The target is the bacterial hydrogenase maturation factor HypA.

Target sequence: MHEWALAEAVVEAVIKEAEKESLKEILKVKLMVGELQQVDLDVFTFSLEKLTESYNSILSMDKFIIEIEKSLLKCRVCENCWSYGQSLKELADEQTEAIHFVPEVAHVYMRCPQCGSPDFEIVKGRGLWIEYIEGEK

Starting nanobody, numbered sequentially along the chain: QVQLVESGGGLVQSGDSLRLSCTASGRISDFDLMGWYRQAPGKRRELVADILDDGNTYYADSVKGRFTISRDNTKDTVYLQMNSLKPEDTAVYYCNARNAATLMSYWGKGTQVTVSS

A model of the two together, with the target as the first chain:
């Protein structure tokens, strides 16, 4: 369900942009997926495949390139920046799974590695973004 | 259609300063995140600095303390002040913006910064 809704939003955004630019053919769509965004890539790619069948030959699954975007967290107390991978070394598996489902709960389990404060923000690592669309007019 | 246009690049000597500007054809207040990236010959594009719509900033370790990102919503412009430039800062610098409503990222065409020793 979650992956299907994301795939729908992606396909809709790609088609809208292609229409706006009067593209006759879409050659490549680069997607950035935040590492803190829960996405089952197999389910997501299946959803893209099925949804692109509805858009005929202008867009197909083989046009998508998916890259995982590294997270960026920033301490509000000492302004230290770090990635989710640095924090994983100190978390139990259950806590890691909770953050994966609901990234906002990271404040419950994680601390700034420099000053120990639980007061930080997630700057990057959530969401999905269309990095670029390459096409022909 | 959003366009980002960078300016302010050039050839300078080690230790010099430059200020890059990125002007948007639309309102920069519409973007959740804007930033500067750079790409040296033969290397992958790397993040230099980000600025959020609330003014919060991030810097790569290699530029922290030397570079400052800022934004001026009234001029629809994002700046990168680069102090104490080093030869390793030589690269094409690109402006980037992300719009959460459309899921789209936008890129400028880049501006060359060359720092000689």
């Amino acid at each position: 369900m979650h992956e299907w809704a994301l795939a729908e939003a992606v396909v809709e955004a790609v088609i809208k942009e292609a229409e706006k630019e009067s593209l006759k053919e879409i050659l490549k769509v680069k997607l950035m997926v935040g590492e803190l965004q829960q996405v089952d890539l197999d389910v997501f790619t299946f959803s893209l495949e099925k949804l692109t069948e509805s858009y005929n030959s202008i867009l197909s699954m083989d046009k998508f390139i998916i890259e995982i975007e590294k997270s960026l967290l920033k301490c509000r107390v000492c302004e230290n920046c770090w990635s989710y991978g640095q924090s994983l070394k100190e978390l139990a598996d259950e806590q890691t799974e909770a953050i994966h489902f609901v990234p906002e709960v990271a404040h419950v389990y994680m601390r700034c590695p420099q000053c120990g404060s639980p007061d930080f923000e997630i700057v990057k690592g959530r969401g999905l973004w269309i990095e670029y669309i390459e096409g022909e007019k | 259609q959003v366009q980002l246009v960078e300016s302010g690049g050039g050839l300078v000597q080690s230790g010099d300063s430059l200020r890059l500007s990125c002007t948007a054809s639309g309102r920069i207040s519409d973007f959740d995140l804007m930033g500067w990236y750079r790409q040296a010959p033969g290397k992958r594009r790397e993040l230099v600095a980000d600025i959020l719509d609330d003014g919060n900033t991030y810097y790569a370790d290699s530029v922290k303390g030397r570079f400052t990102i800022s934004r001026d919503n009234t001029k629809d412009t994002v700046y990168l002040q680069m102090n104490s430039l080093k030869p390793e800062d030589t690269a094409v610098y690109y402006c980037n913006a992300r719009n959460a409503a459309t899921l789209m990222s936008y890129w400028g065409k880049g501006t060359q910064v060359t720092v000689s020793s």

All structures and all changes in binding described here come from computation, not measurement.

The first trial introduces p.Leu103Thr into CDR3, and as a result predicted affinity decreases sharply. The binder's Leu103 packs against target Ala9 and Ile130 and forms a main-chain hydrogen bond with Ile130, whereas the variant cannot be placed reliably on the target. Threonine, being shorter, β-branched and more polar, probably fills this hydrophobic site poorly. The starting design remains the template, the best design so far.

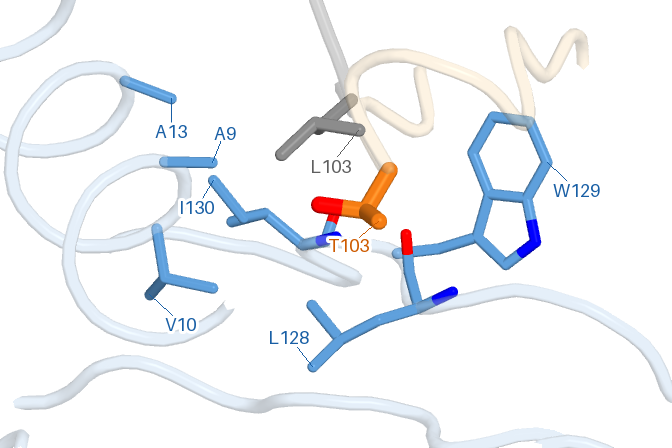
Mutation p.Leu103Thr overlaid on the earlier pose near target Ala9, Val10 and Ile130, with the old side chain gray, the new one orange and target residues blue. These views use one predicted model apiece and draw its polar contacts as dashes; the text counts only contacts that most of the models share.

For the variant with p.Leu33Glu in CDR1 and p.Thr57Ser in CDR2, predicted affinity rises relative to the template. The binder's Leu33 merely rests against target Lys124, while Glu33 forms a salt bridge with it. Ser57 retains the threonine's backbone hydrogen bond to target Lys74. The new charge pair is the likelier cause, although neither mutation is tested alone. Both enter the template.

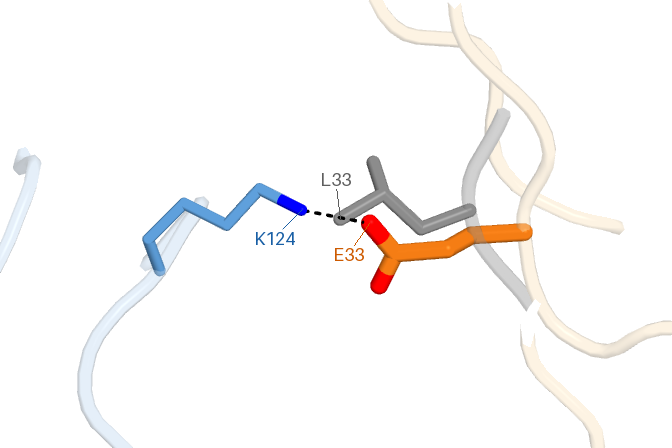
Mutation p.Leu33Glu beside target Lys124.

With the template as the baseline, p.Arg98Gln in CDR3 greatly lowers predicted affinity. The binder's Arg98 lies against target Trp129 and forms salt bridges with Glu69 and Glu131, despite the nearby positive charge of Lys124. Glutamine contacts and hydrogen-bonds to Trp129 but loses both bridges, and CDR2 contacts also rearrange. The acidic pair appears to call for a cation, and Arg98 stays.

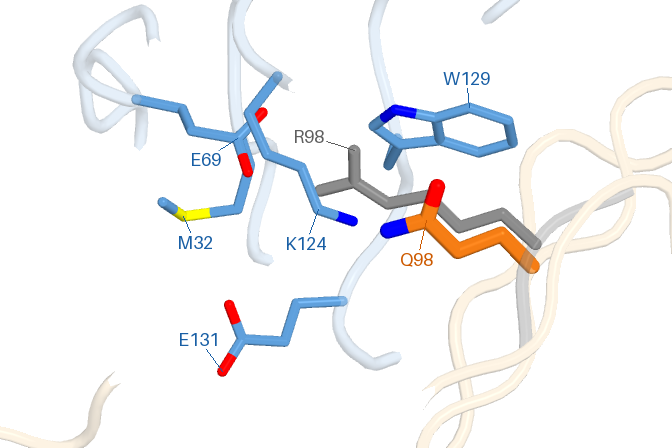
Mutation p.Arg98Gln among target Glu69, Lys124, Trp129 and Glu131.

The computation for p.Thr102Ala in CDR3 gives essentially unaltered binding. The binder's Thr102 only grazes target Ala13 and Ile130, and alanine grazes Ala13 alone. Its neighbours Leu103 and Met104 lose some packing, and Ser105 loses a hydrogen bond to the backbone of target Ile130, at no evident cost. The threonine side chain seems to contribute little, and the template is unchanged.

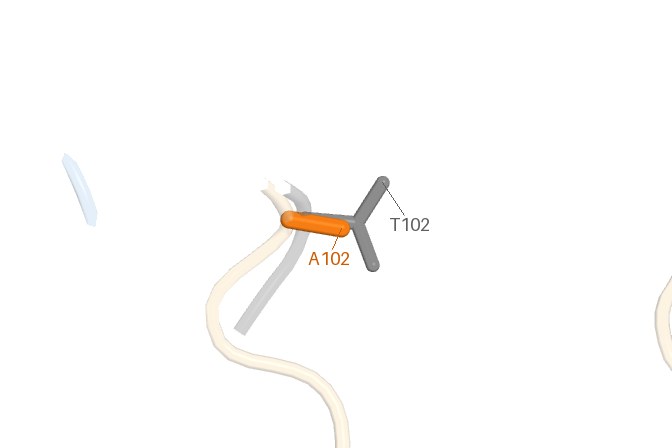
Mutation p.Thr102Ala, with no target residue near enough to be drawn.

Once p.Tyr58Asn in CDR2 and p.Ser105Gln in CDR3 are made, the modelled interaction is severely undermined. The binder's Tyr58 covers target Leu72, Cys81 and Val123; asparagine retains only Val123 and adds a hydrogen bond to Lys74. Gln105 keeps the main-chain pairing with target Ile130 but exchanges serine's additional bond to that backbone for one to Glu131, from which binder Trp107 disengages. Lost hydrophobic cover is a plausible cause, though either mutation could be responsible. Neither is retained.

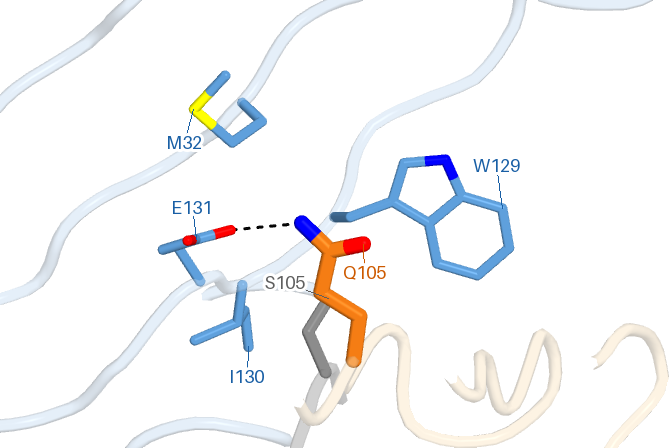
Mutation p.Ser105Gln near target Trp129, Ile130 and Glu131.

The effect of p.Asn99Val with p.Tyr106Val, both in CDR3, is to weaken predicted binding. Binder residue 99 has only glancing contact with target Trp129 before and after, and residue 106 loses its marginal contact with target Glu17. Binder Ala100 also leaves Trp129, so the two β-branched residues may act indirectly by reshaping the loop. The template stands.

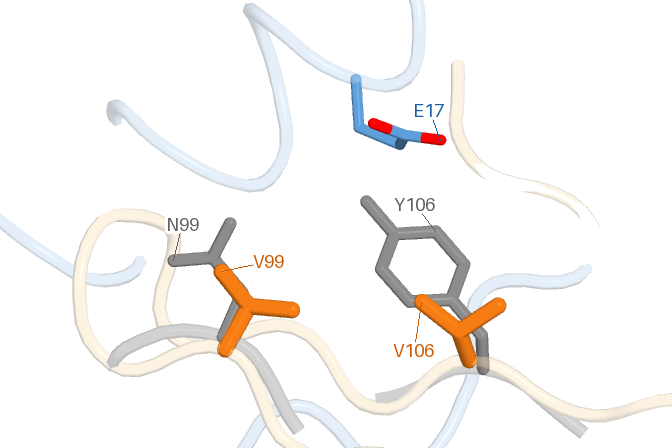
Mutations p.Asn99Val and p.Tyr106Val, shown with target Glu17.

As a result of p.Ser105Tyr and p.Tyr106Arg in CDR3, predicted affinity decreases steeply. In the template, Ser105 sits against the target strand at Ile130 and Glu131, and Tyr106 just reaches target Glu17. The variant has no dependable binding pose. An aromatic ring may be too bulky where the two backbones pair, but the arginine's share is unknown. Both mutations are discarded.

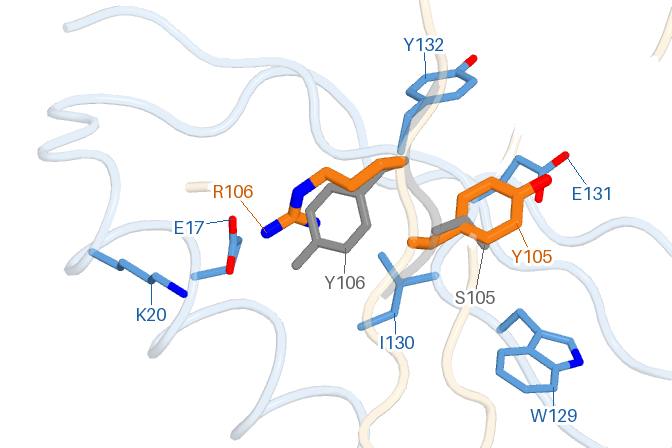
Mutations p.Ser105Tyr and p.Tyr106Arg overlaid on the earlier pose near target Glu17, Lys20, Ile130 and Glu131.

For the p.Ser105Asn variant, computed affinity falls relative to the template. The binder's Asn105 preserves main-chain pairing with target Ile130 and packing on Glu131, but lacks serine's additional bond to the Ile130 backbone. That bond also disappears harmlessly with p.Thr102Ala, so its loss is an incomplete explanation. The site may simply prefer a small side chain, and serine is kept.

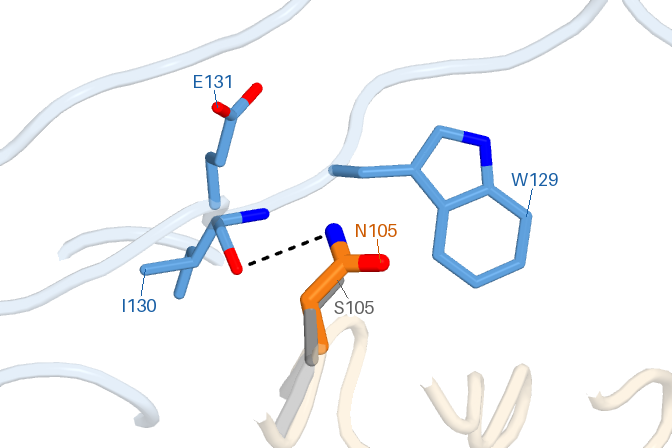
Mutation p.Ser105Asn beside target Trp129, Ile130 and Glu131.

Taking the template as the baseline, p.Glu33Leu in CDR1 with p.Thr102Ile in CDR3 lowers predicted affinity substantially. Restoring the binder's leucine reduces the salt bridge with target Lys124 to simple packing, while Ile102 only brushes target Ala13. The neighbouring CDR3 contacts lost are the same as with the neutral p.Thr102Ala. This points to the salt bridge, without excluding a cost from isoleucine. The template keeps Glu33 and Thr102.

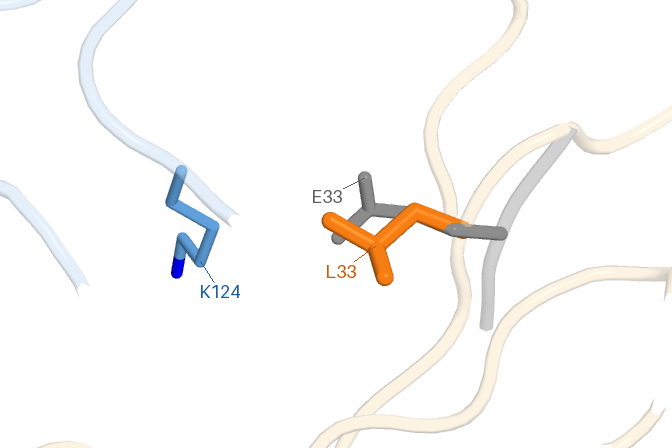
Mutation p.Glu33Leu beside target Lys124.

Calculation for p.Leu103Met in CDR3 yields tighter binding. Like leucine, the binder's methionine packs on target Ala9 and Val10 and pairs its main chain with Ile130, although its packing on Ile130 lapses in this model. No added contact accounts for the gain; the longer, flexible side chain may settle more comfortably against the target helix. Met103 joins the template.

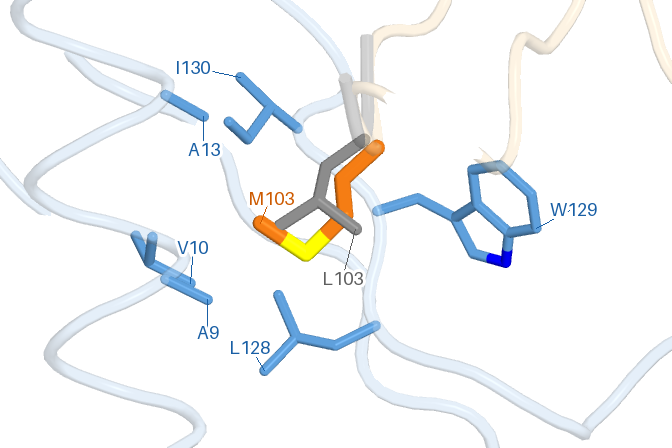
Mutation p.Leu103Met among target Ala9, Val10, Leu128 and Ile130.

Once p.Asn56Leu and p.Ser57Gly are made in CDR2, the predicted interaction is preserved at about the template's level. The binder loses the hydrogen bonds from Asn56 to target Glu121 and from Ser57 to target Lys74, leaving only faint contacts, while its framework Leu47 gains packing on target Lys124. These bonds seem dispensable, or their loss is offset. Neither mutation is carried forward.

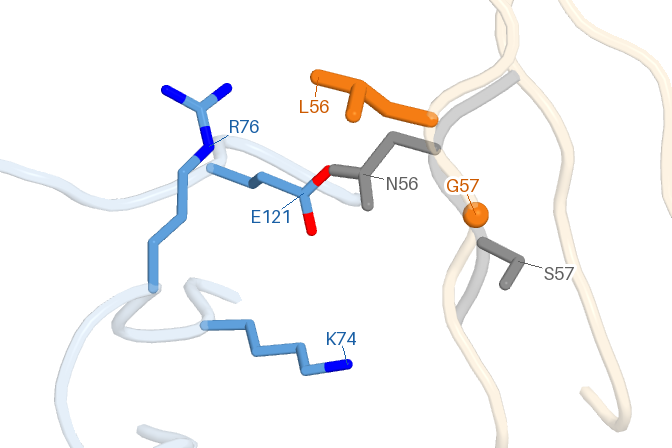
Mutations p.Asn56Leu and p.Ser57Gly near target Lys74, Arg76 and Glu121.

What p.Asn56Arg in CDR2 does to modelled binding is weaken it. The binder's arginine replaces the hydrogen bond to target Glu121 with a salt bridge and packing, but also brings a positive charge close to target Arg76. Repulsion may outweigh the new ion pair on this surface of mixed charge. Asn56 remains.

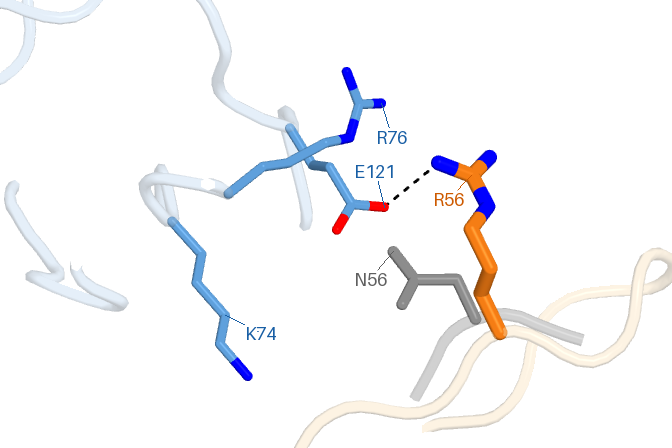
Mutation p.Asn56Arg near target Lys74, Arg76 and Glu121.

As a result of p.Tyr58Val in CDR2 and p.Arg98Gly in CDR3, predicted affinity drops markedly. The binder gives up both the ring that packs on target Leu72 and Cys81 and the cation that bridges target Glu69 and Glu131, and no credible complex is obtained. Given p.Arg98Gln, losing the arginine could suffice, so the cost of valine is unresolved. The template is unchanged.

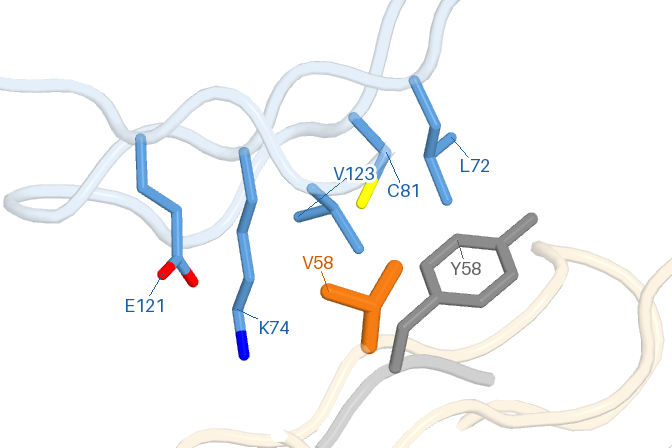
Mutation p.Tyr58Val near target Leu72, Cys81 and Val123.

For the CDR3 variant p.Met103Glu, expected affinity falls far below that of the template. The binder's Met103 rests on target Ala9 and Val10, whereas with glutamate the binding mode becomes uncertain. Burying a carboxylate there is presumably costly. Together with the threonine result, this suggests that the site requires a sizeable nonpolar side chain, and Met103 is retained.

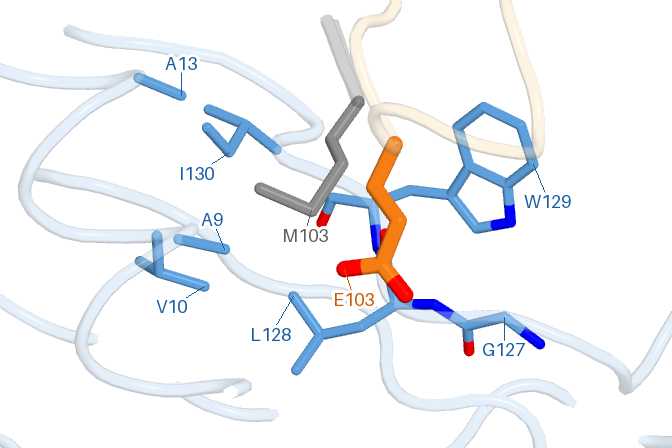
Mutation p.Met103Glu overlaid on the earlier pose near target Ala9, Val10, Leu128 and Ile130.

Against the template baseline, p.Asp54Tyr in CDR2 raises predicted affinity. The binder's Asp54 lies close to the like-charged target Glu121; tyrosine removes that pairing and makes only slight contact with target Arg76. Binder Leu52 now packs on target Glu121 and Val123, and Leu47 on Lys124. The benefit probably comes from relieved repulsion and closer seating of CDR2 more than from the ring itself. Tyr54 enters the template.

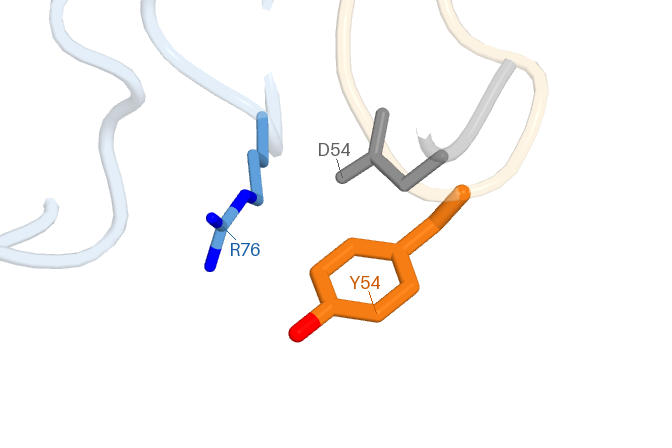
Mutation p.Asp54Tyr near target Arg76, with the earlier binder overlaid on the new pose.

Binding computed for p.Tyr58Gln in CDR2 with p.Met104Ile in CDR3 is much weaker. Of the tyrosine's target partners, Leu72, Cys81 and Val123, glutamine keeps only Leu72, and binder Tyr37 and Leu47 lose contact with target Lys124. Ile104 packs on target Glu17 and Ile130 as methionine does. The contacts implicate position 58, but the mutations are not separated, and neither is adopted.

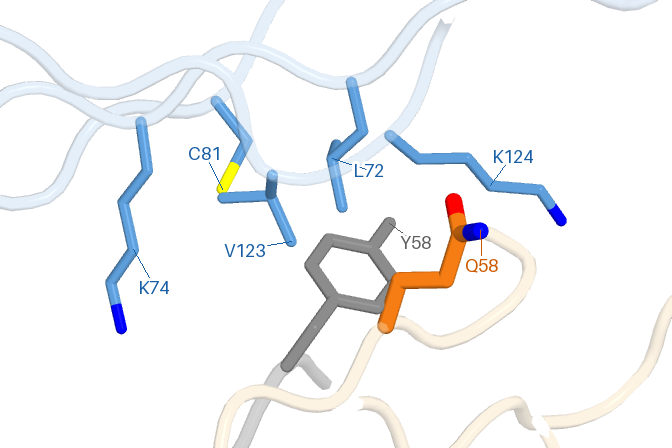
Mutation p.Tyr58Gln near target Leu72, Cys81, Val123 and Lys124.

Once p.Tyr58Leu in CDR2 and p.Met104Tyr in CDR3 are made, the predicted interaction is strongly undermined. The binder's Leu58 reaches the same three target residues as tyrosine, and Tyr104 adds target Ile133 to Glu17 and Ile130, so these contacts do not explain the decline. Binder Leu47 and Leu52 lose packing on target Lys124 and Glu121, respectively, which may reflect a shifted fit. Both mutations are dropped.

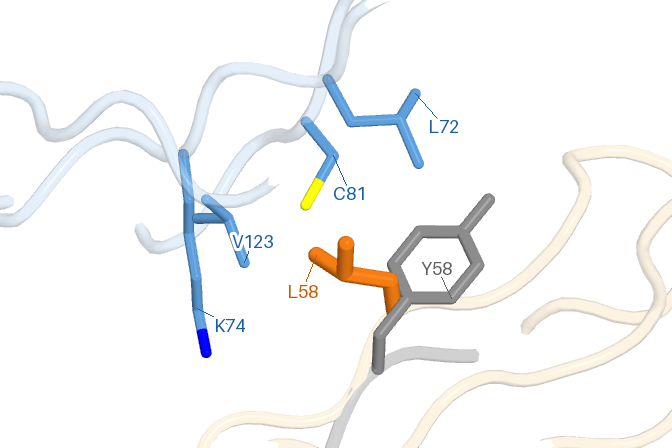
Mutation p.Tyr58Leu near target Leu72, Cys81 and Val123.

The best design overall carries p.Leu33Glu, p.Asp54Tyr, p.Thr57Ser and p.Leu103Met. It is predicted to bind far better than the starting nanobody, and its interface is modelled with confidence.

Final sequence: QVQLVESGGGLVQSGDSLRLSCTASGRISDFDEMGWYRQAPGKRRELVADILDYGNSYYADSVKGRFTISRDNTKDTVYLQMNSLKPEDTAVYYCNARNAATMMSYWGKGTQVTVSS

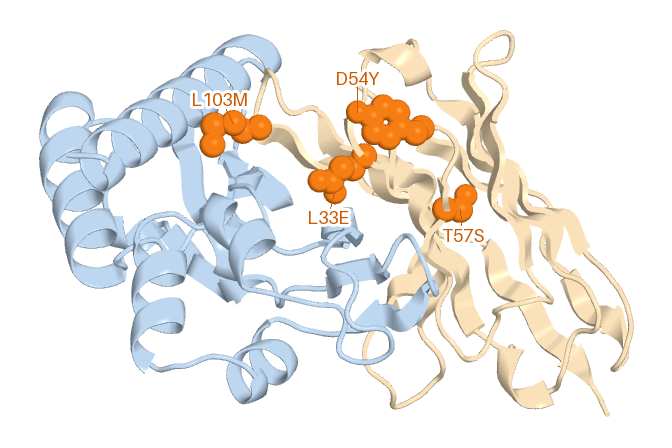
The final complex, with the target pale blue, the binder pale orange and side chains that differ from the start as orange spheres.

The predictions favor a binder whose CDR3 pairs its backbone with target Ile130 through positions 103 and 105. Position 103 needs a long hydrophobic side chain, methionine ahead of leucine, against target Ala9, Val10, Leu128 and Ile130, and position 105 does best with the small serine. Arg98 supplies a cation for target Glu69 and Glu131 while packing on Trp129. Around target Lys124, the preferred arrangement has acidic Glu33 and Asp50, with a hydrogen bond from Tyr37. Tyr58 over target Leu72, Cys81 and Val123, and Met104 against target Glu17 and Ile130, are best retained, although both are replaced only in double mutants. The same predictions argue against short polar or charged residues at binder position 103, larger side chains at 105, loss of the charge at 98, an acid at 54 beside target Glu121, and arginine at 56 beside target Arg76.